User: The target is ferredoxin:thioredoxin reductase.

Target sequence: MIQDKSIEILITELKSDATKSGYNINSDEELVYDLAGGLLVNRERYGYQFCPCKLSEGSVEKDMDLICPCDYRDMDLDEYGTCYCGLYVSAKVLQSKSQVKPIPDRRKKSKDNKVIKISGLKSSYPIWRCKVCGYLCARNTPPEKCPICKTQRERFEEFN

Starting minibinder: QRQRVYIQLSNFTPKEVVQLAREVLREYKKAGIEIEEIIFEDADGRPLNVQPVKGKVKSVTAEKDSNGRIKVKLN

This is the structural model for those sequences.
């Protein structure tokens, strides 16, 4: 059983991380409590904290995109004002206290995306593309985090 | 559907940015992906240079301003 104290600790961590990185946690305390509990249940059952509203494909390697904060957070915030589970909300939604509505599952749409690469461009630095949001940069190594969607370095791929 | 493409300008010359933008426009079109706009981000993240993609882009130009910042235009 997940203990209430463990949930409260996680909520504190989520709020701190959000503040430091410029994100907003939903003001609905009951929802946040339920979602934090779901993250801990996922950690206990599967060994990693993936989105409580999505289905695991059975391994961390297949579910890296779902580890909270998931790869879809920023694009969903930009498009809908909330992430899929409702844990994160835009400043507009937070200020207006708008009720969070269900949003489409962006993960299913990403299955249809084709690999996009360029050829023939020579540059002094490798060009990296974020697999999640398409951010492009020229660096010796990918950024530690995508500045647009905040995903991890390993989600970048060489574009050229 | 329609995507925003962010390009960080650090470590590119103006010529390289022009070539990159042209290749992005071409390869996304080949993949059937519409681009709403290309957003060019400076090294310090300000200001954003937002270039809408409306219909067929005829040319891409880039030049440095007096502060050394690369300014890109889609026409």
């Amino acid at each position: 059983m997940i203990q209430d104290k463990s949930i409260e600790i996680l909520i504190t961590e989520l709020k701190s991380d959000a503040t430091k990185s410029g994100y907003n946690i939903n003001s609905d305390e009951e929802l946040v409590y339920d979602l934090a509990g779901g993250l801990l249940v996922n950690r206990e059952r599967y060994g990693y904290q993936f989105c409580p509203c999505k289905l695991s494909e059975g391994s961390v390697e297949k579910d890296m995109d779902l580890i909270c904060p998931c790869d879809y957070r920023d694009m969903d915030l930009d498009e809908y004002g909330t992430c899929y589970c409702g844990l994160y909300v835009s400043a507009k939604v937070l200020q207006s206290k708008s009720q969070v509505k269900p949003i489409p599952d962006r993960r299913k749409k990403s299955k249809d995306n084709k690999v996009i690469k360029i050829s023939g461009l020579k540059s002094s630095y490798p060009i990296w593309r974020c697999k999640v949001c398409g951010y492009l940069c020229a660096r010796n190594t990918p950024p530690e985090k995508c500045p647009i969607c905040k995903t991890q370095r390993e989600r970048f791929e060489e574009f050229n | 559907q329609r995507q925003r493409v962010y390009i960080q300008l650090s470590n590119f010359t103006p010529k390289e940015v022009v070539q990159l933008a042209r290749e992005v426009l071409r390869e996304y079109k080949k993949a059937g992906i519409e681009i709403e706009e290309i957003i060019f981000e400076d090294a310090d993240g300000r200001p954003l240079n937002v270039q809408p993609v409306k219909g067929k882009v005829k040319s891409v130009t880039a030049e440095k301003d007096s502060n050394g910042r690369i300014k890109v235009k889609l026409n």

The structures and effects discussed here come from a structural model, so they are plausible predictions that no experiment has verified.

For binding to the target, is Ile7Phe+Ser10Ala+Glu23Asp+Ala31Gly in the binder an upgrade or a downgrade?

Model: A large predicted downgrade, so the starting design remains the parent sequence. In it, Ile7 on the first strand rests against the target's Leu136, and loop residue Ser10 grazes the target's Ala138. On the first helix, Glu23 and Ala31 meet the target's Ile118 and Ile116. The model cannot place the variant reliably. Shortening the helix side chains may weaken their packing, and glycine tends to loosen helices, but no single substitution can be blamed.

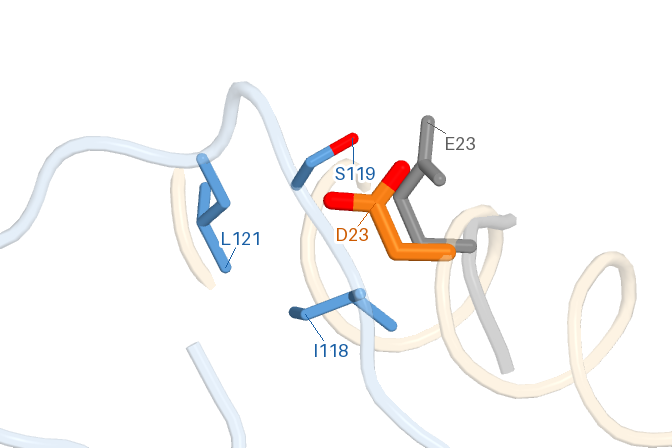
Glu23Asp overlaid on the parent's pose near Ile118, Ser119 and Leu121, with the old side chain gray, the new one orange and target residues blue. Here and below, any dashes link polar atoms that lie close in one sampled model; the discussion ignores those that don't recur across predictions.

User: Rank Gln8Met+Glu23Asp+Glu27Asp+Tyr28Asp against the parent sequence: which binds more strongly?

Model: The parent, by a wide predicted margin. Its Gln8 lies against the target's Tyr135 and Cys137 and pairs backbones with Leu136. On the helix, Glu27 only brushes the target, while Tyr28 contacts the target's Ile116 and hydrogen-bonds to Arg129. The variant has no dependable pose. Aspartate lacks tyrosine's ring and reach, one possible cost among several.

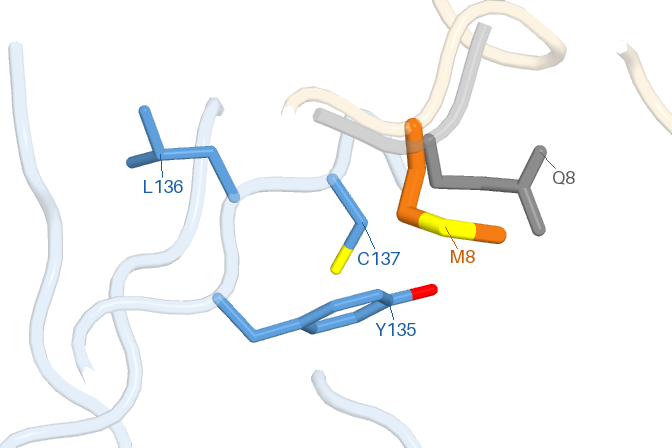
Gln8Met overlaid on the parent's pose beside the target's Tyr135, Leu136 and Cys137.

User: With Tyr6Glu+Gln8Met+Leu20Arg+Glu41Tyr, would the binder hold on more firmly?

Model: No, much less firmly in the prediction. The parent's Tyr6, on the first strand, lies against the target's Tyr135 and Ile148, and its helix residue Leu20 against the target's Leu121 and Phe159. Glu41, on the second strand, hardly reaches the target's Tyr135. No convincing complex emerges for the variant, perhaps because positions 6 and 20 now bring charges to hydrophobic surfaces.

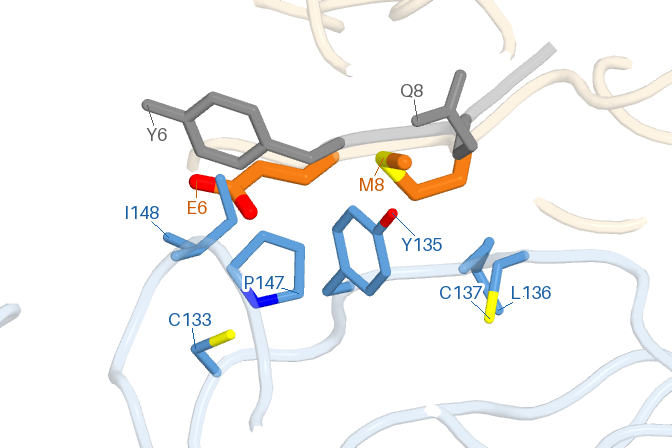
Tyr6Glu and Gln8Met overlaid on the parent's pose near the target's Tyr135, Leu136, Cys137 and Ile148.

User: Can Glu16Gln+Glu27Gln out-bind the parent sequence?

Model: No, it is predicted to fall far short. On the parent's helix, Glu16 touches the target's Ser123, and Glu27 skims the target's Ile116, Lys117 and Ile118. Glutamine keeps roughly the same shape without the charge, yet the variant finds no reliable pose. Lost attraction to this lysine-rich target loop could matter, though the contacts do not establish that.

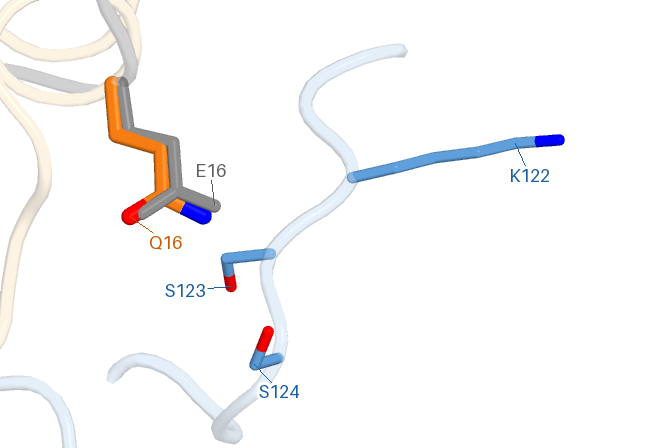
Glu16Gln overlaid on the parent's pose beside the target's Lys122, Ser123 and Ser124.

User: Is Gln8Asp+Glu16Gln an upgrade or a downgrade?

Model: A predicted upgrade, and it becomes the parent sequence. Asp8 keeps the packing and backbone pairing of Gln8 and adds a hydrogen bond to the target's Tyr135. Gln16 leaves the target's Ser123 for Leu121 and hydrogen-bonds to the backbone of Lys122, as an amide is well suited to do. The binder's Ile33 loses touch with the target's Ile116. Either substitution could supply the gain. Since Glu16Gln is tolerated here, suspicion for the previous step shifts toward Glu27Gln.

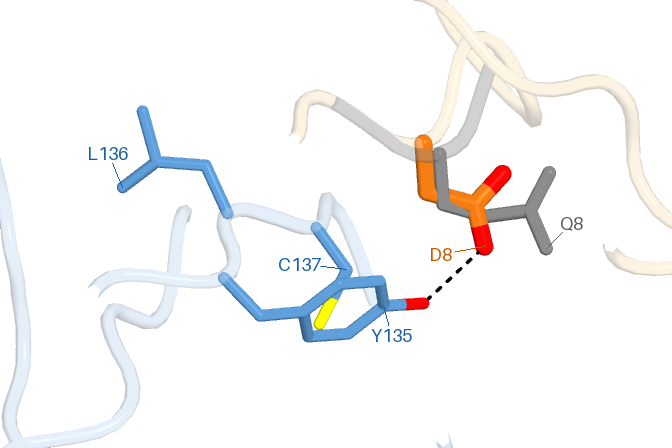
Gln8Asp with the target's Tyr135, Leu136 and Cys137.

User: How does Gln3Lys rank against the parent sequence?

Model: The parent is predicted to bind far more strongly. Gln3, early in the binder's first strand, has no consistent contact with the target, yet with lysine there the model cannot settle on a pose. Repulsion from the target's nearby Lys108 and Arg129 is conceivable, but the contacts offer no explanation.

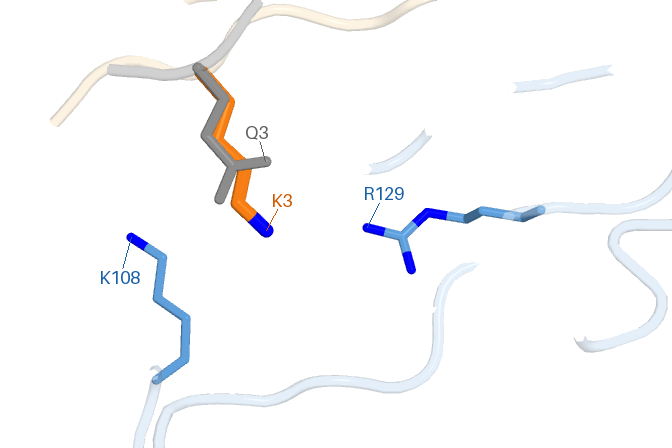
Gln3Lys overlaid on the parent's pose near the target's Lys108 and Arg129.

User: Would Leu20Pro+Glu27Arg give a firmer hold?

Model: No, the expected hold is much weaker. The parent's Leu20 rests on the target's Leu121, and Glu27 sits at the fringe of the interface near the target's Lys117. The variant cannot be placed with confidence. Proline disrupts a helix's backbone hydrogen bonding, and arginine reverses the charge beside a basic loop, so either might be responsible.

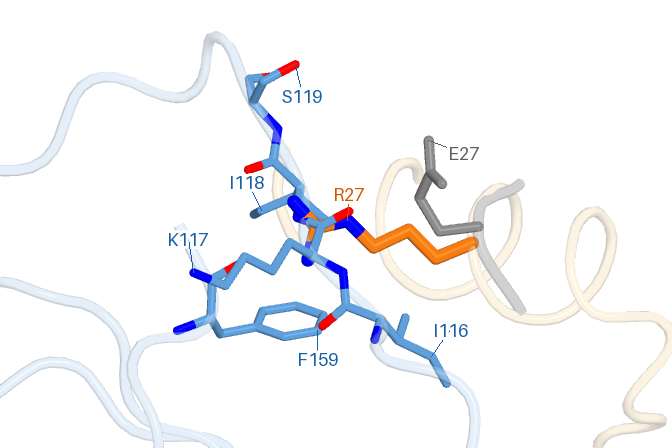
Glu27Arg overlaid on the parent's pose near the target's Ile116, Lys117, Ile118 and Phe159.

User: Can Arg4Lys+Tyr6Gln+Leu20Met+Glu27Ala out-bind the parent sequence?

Model: No, it falls well short in the prediction, with no trustworthy pose. Arg4, on the binder's first strand, only grazes the target's Cys133, and methionine keeps position 20 hydrophobic. Likelier costs are losing the Tyr6 ring from the target's Tyr135 and Ile148, and again removing Glu27, though these effects cannot be separated.

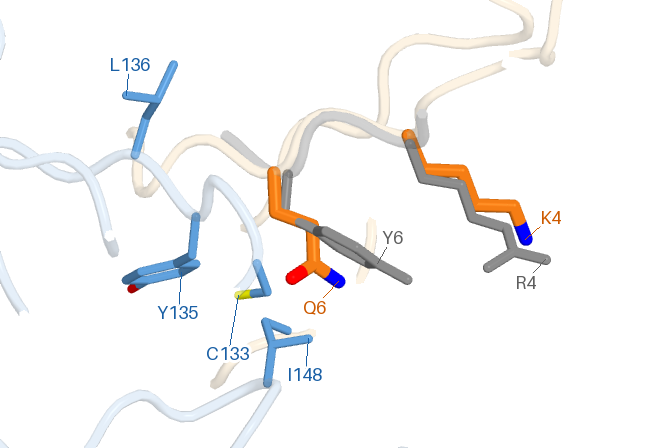
Tyr6Gln and Arg4Lys overlaid on the parent's pose near the target's Cys133, Tyr135, Leu136 and Ile148.

User: Is Glu41Val an upgrade or a downgrade?

Model: An upgrade in the model, and it is carried forward. Glu41 hardly touches the target's Ile148, whereas Val41 sits against the target's Tyr135. Valine favors strands and offers that ring a nonpolar surface, which probably explains the gain. Elsewhere, the binder's Glu23 gains a hydrogen bond to the target's Leu121 backbone, and Ile7 loses contact with the target's Leu136.

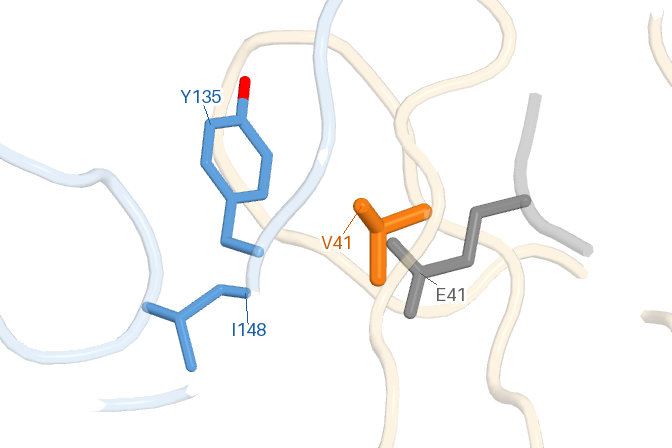
Glu41Val with the target's Tyr135 and Ile148.

User: Rank Ala43Pro+Asp44Asn against the parent sequence: which is stronger?

Model: Neither; their predicted binding looks equivalent, so the parent stays. In this binder loop, Ala43 makes a backbone hydrogen bond to the target's Arg139, while Pro43 merely brushes the target's Tyr135 and Pro147. Position 44 skims that proline either way. The binder's Asp8 loses a salt bridge it has in the parent with the target's Arg139, and Ile7 regains the target's Leu136. Either these changes offset each other or they matter little.

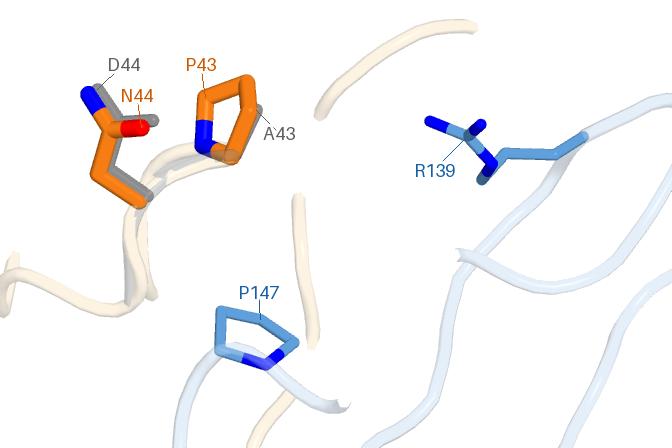
Ala43Pro and Asp44Asn near the target's Arg139 and Pro147.

User: With Asp8Glu+Glu23Lys+Glu27Gln+Tyr28Phe, would the binder hold on more firmly?

Model: No, far less firmly as modelled, and the pose shifts. Glu8 preserves the interactions of Asp8, and Ile7 regains the target's Leu136, but the helix loses much of its hold. Glu23 contacts the target's Ile118 and Gly120 and hydrogen-bonds to the backbone from Ser119 to Leu121, whereas Lys23 only leans on Leu121. Phe28 keeps neither the packing of Tyr28 on the target's Ile116 and Phe159 nor its hydrogen bond to Arg129, which needs the hydroxyl. Gln27 has no stable contact, and Gln19 loses its hydrogen bond to the target's Gly120 backbone. The helix substitutions therefore look the likelier cause.

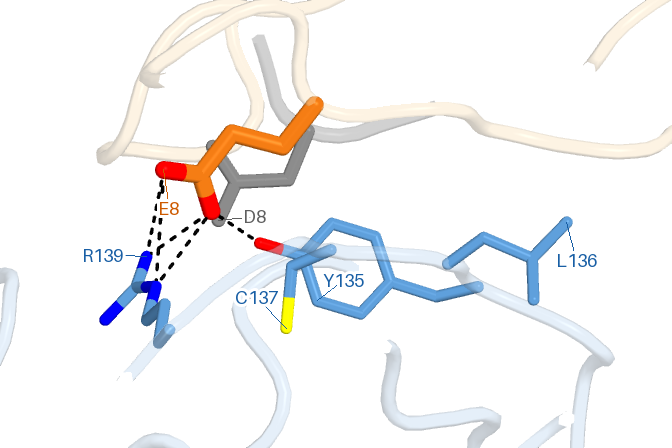
Asp8Glu with the target's Tyr135, Leu136, Cys137 and Arg139, the parent overlaid on the variant's pose.

User: Can Gln3His out-bind the parent sequence?

Model: No, the prediction is a tie, and the parent is kept. Gln3 now just reaches the target's Arg129. His3 instead lies against the target's Asp74 and Asp78 and hydrogen-bonds to the Asp74 backbone, while the binder's Ile33 picks up the target's Met75. These contacts bring no evident benefit. Histidine is mostly uncharged, which may be why it is tolerated where lysine is not.

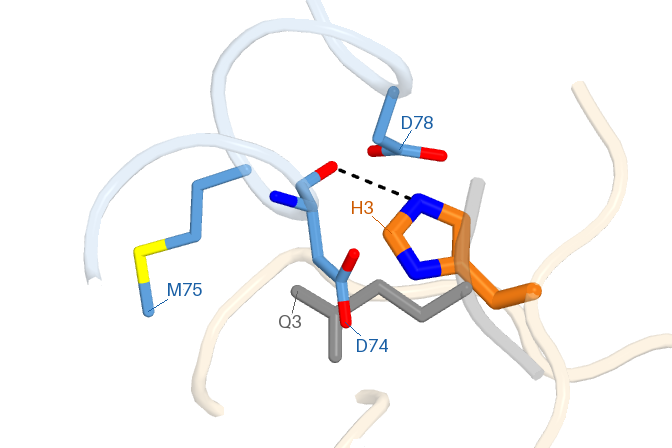
Gln3His with the target's Asp74, Met75 and Asp78, the parent overlaid on the variant's pose.

User: Is Gln3Tyr+Tyr6Phe+Asp8Glu+Leu20Glu an upgrade or a downgrade?

Model: A steep computed downgrade, with no reliable placement. Position 3 is peripheral, Phe6 retains a ring for the target's Tyr135 and Ile148, and Glu8 can match the contacts of Asp8, as seen earlier. Leu20Glu sets a charge against the target's hydrophobic Leu121, making it a natural suspect, though it is not tested alone.

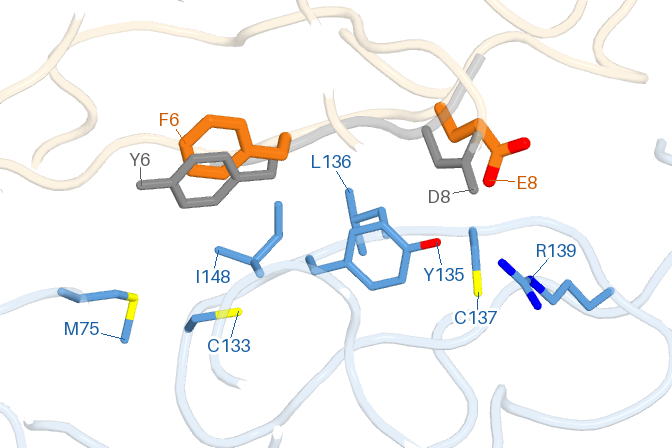
Asp8Glu and Tyr6Phe overlaid on the parent's pose near the target's Tyr135, Cys137, Arg139 and Ile148.

User: Which binds more strongly, Glu27Lys or the parent sequence?

Model: The parent, by a large predicted margin. Glu27 only skirts the target's Ile116, Lys117 and Ile118. Lys27 reaches the target's Phe159 and hydrogen-bonds to the Asn160 backbone, but the pose moves. The binder's Glu23 loses its hydrogen bonds to the target's Ser119 and Gly120, along with its packing on Gly120. Every replacement of Glu27 so far comes with a large loss, and this one stands alone. Its negative charge may help hold the helix beside the basic loop.

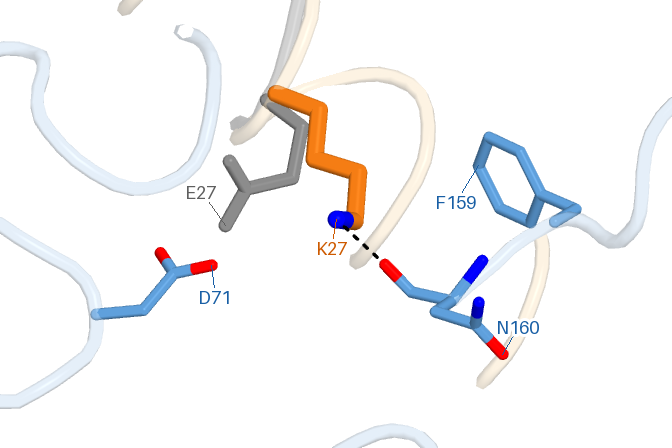
Glu27Lys with the target's Asp71, Phe159 and Asn160, the parent overlaid on the variant's pose.

User: Would Glu23Leu+Ala43Pro+Pro47Ile+Val50Ser give a firmer hold?

Model: Yes, a firmer one is predicted, and this becomes the parent sequence. Leu23 gives up the hydrogen bonds of Glu23 to the target's backbone but still meets Ile118, a good match for a nonpolar side chain. Pro43 again drops the bond to the target's Arg139, and Asp8 loses its salt bridge there. Loop position 47 and third-strand position 50 have no lasting target contact before or after. Leu23 is a plausible source of the gain, but it is not isolated, and the contacts alone do not account for the result.

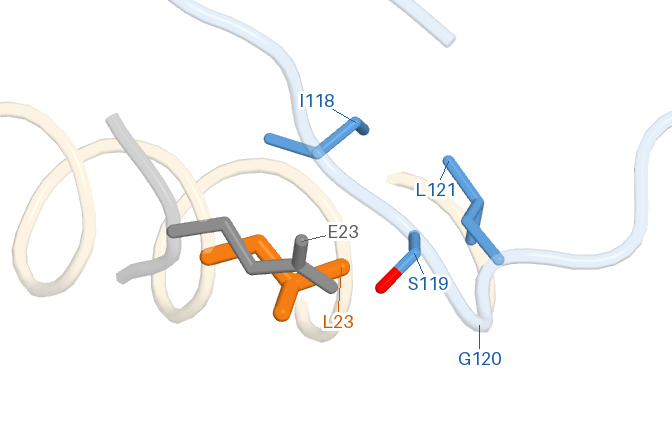
Glu23Leu with the target's Ile118, Ser119, Gly120 and Leu121.

User: Can Leu20Met out-bind the parent sequence?

Model: No, they tie in the prediction, so Leu20 stays. Leucine contacts the target's Leu121, and the longer, flexible methionine also reaches Ile118, Ile127, Leu136 and Phe159. The binder's Leu23 gains contact with the target's Leu121 as Gln16 loses it. Either side chain seems to satisfy this hydrophobic patch, and touching more of it brings no clear advantage.

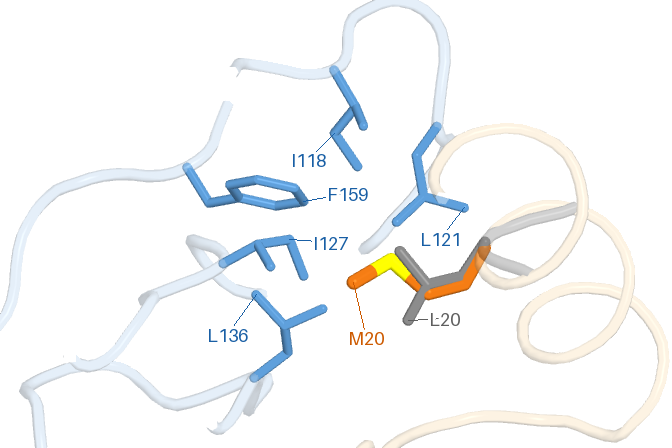
Leu20Met among the target's Ile118, Leu121, Ile127, Leu136 and Phe159, the parent overlaid on the variant's pose.

User: Which design is best overall?

Model: The one carrying Gln8Asp+Glu16Gln+Glu23Leu+Glu41Val+Ala43Pro+Pro47Ile+Val50Ser. It is predicted to bind far better than the start, with a confidently modelled interface.

Final sequence: QRQRVYIDLSNFTPKQVVQLARLVLREYKKAGIEIEEIIFVDPDGRILNSQPVKGKVKSVTAEKDSNGRIKVKLN

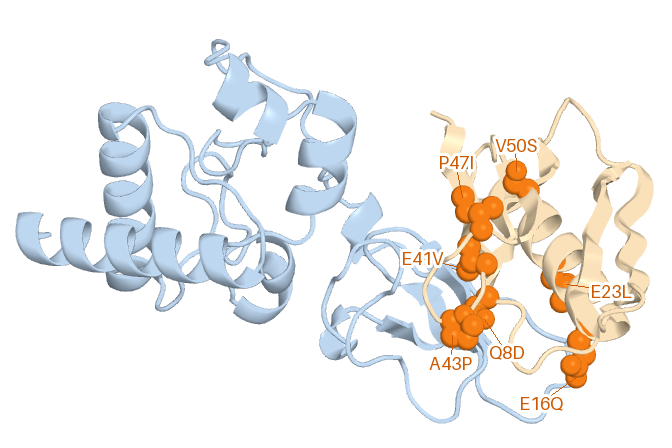
The final complex, with the target pale blue, the binder pale orange and side chains that differ from the start as orange spheres.

User: What does this target want from a binder?

Model: The predictions favor a strand that pairs backbones with the target's Leu136 through binder positions 6 and 8. Around the target's Tyr135 they favor aromatic Tyr6, a hydrogen-bond acceptor such as Asp8, and nonpolar Val41, the only individually demonstrated gain in the model. In the loop after the first strand, Asn11 hydrogen-bonds to the target's Ala138 backbone and Phe12 covers the target's Ile127.

Along the helix, they favor hydrophobic side chains: leucine or methionine at 20 against the target's Leu121, Leu23 against Ile118, Val24 against Phe159, and Ala31 and nearby Ile33 against Ile116. Polar groups fit where they have partners, with Gln16 reaching the target's Lys122 backbone and Tyr28 reaching Arg129. The salt bridge to the target's Arg139 appears dispensable.

The predictions favor keeping Glu27 despite its slight contact, and avoiding lysine at 3 or 27. Less certainly, because the evidence comes from combined substitutions, they disfavor charge or proline at 20 and replacing Tyr6 or Tyr28.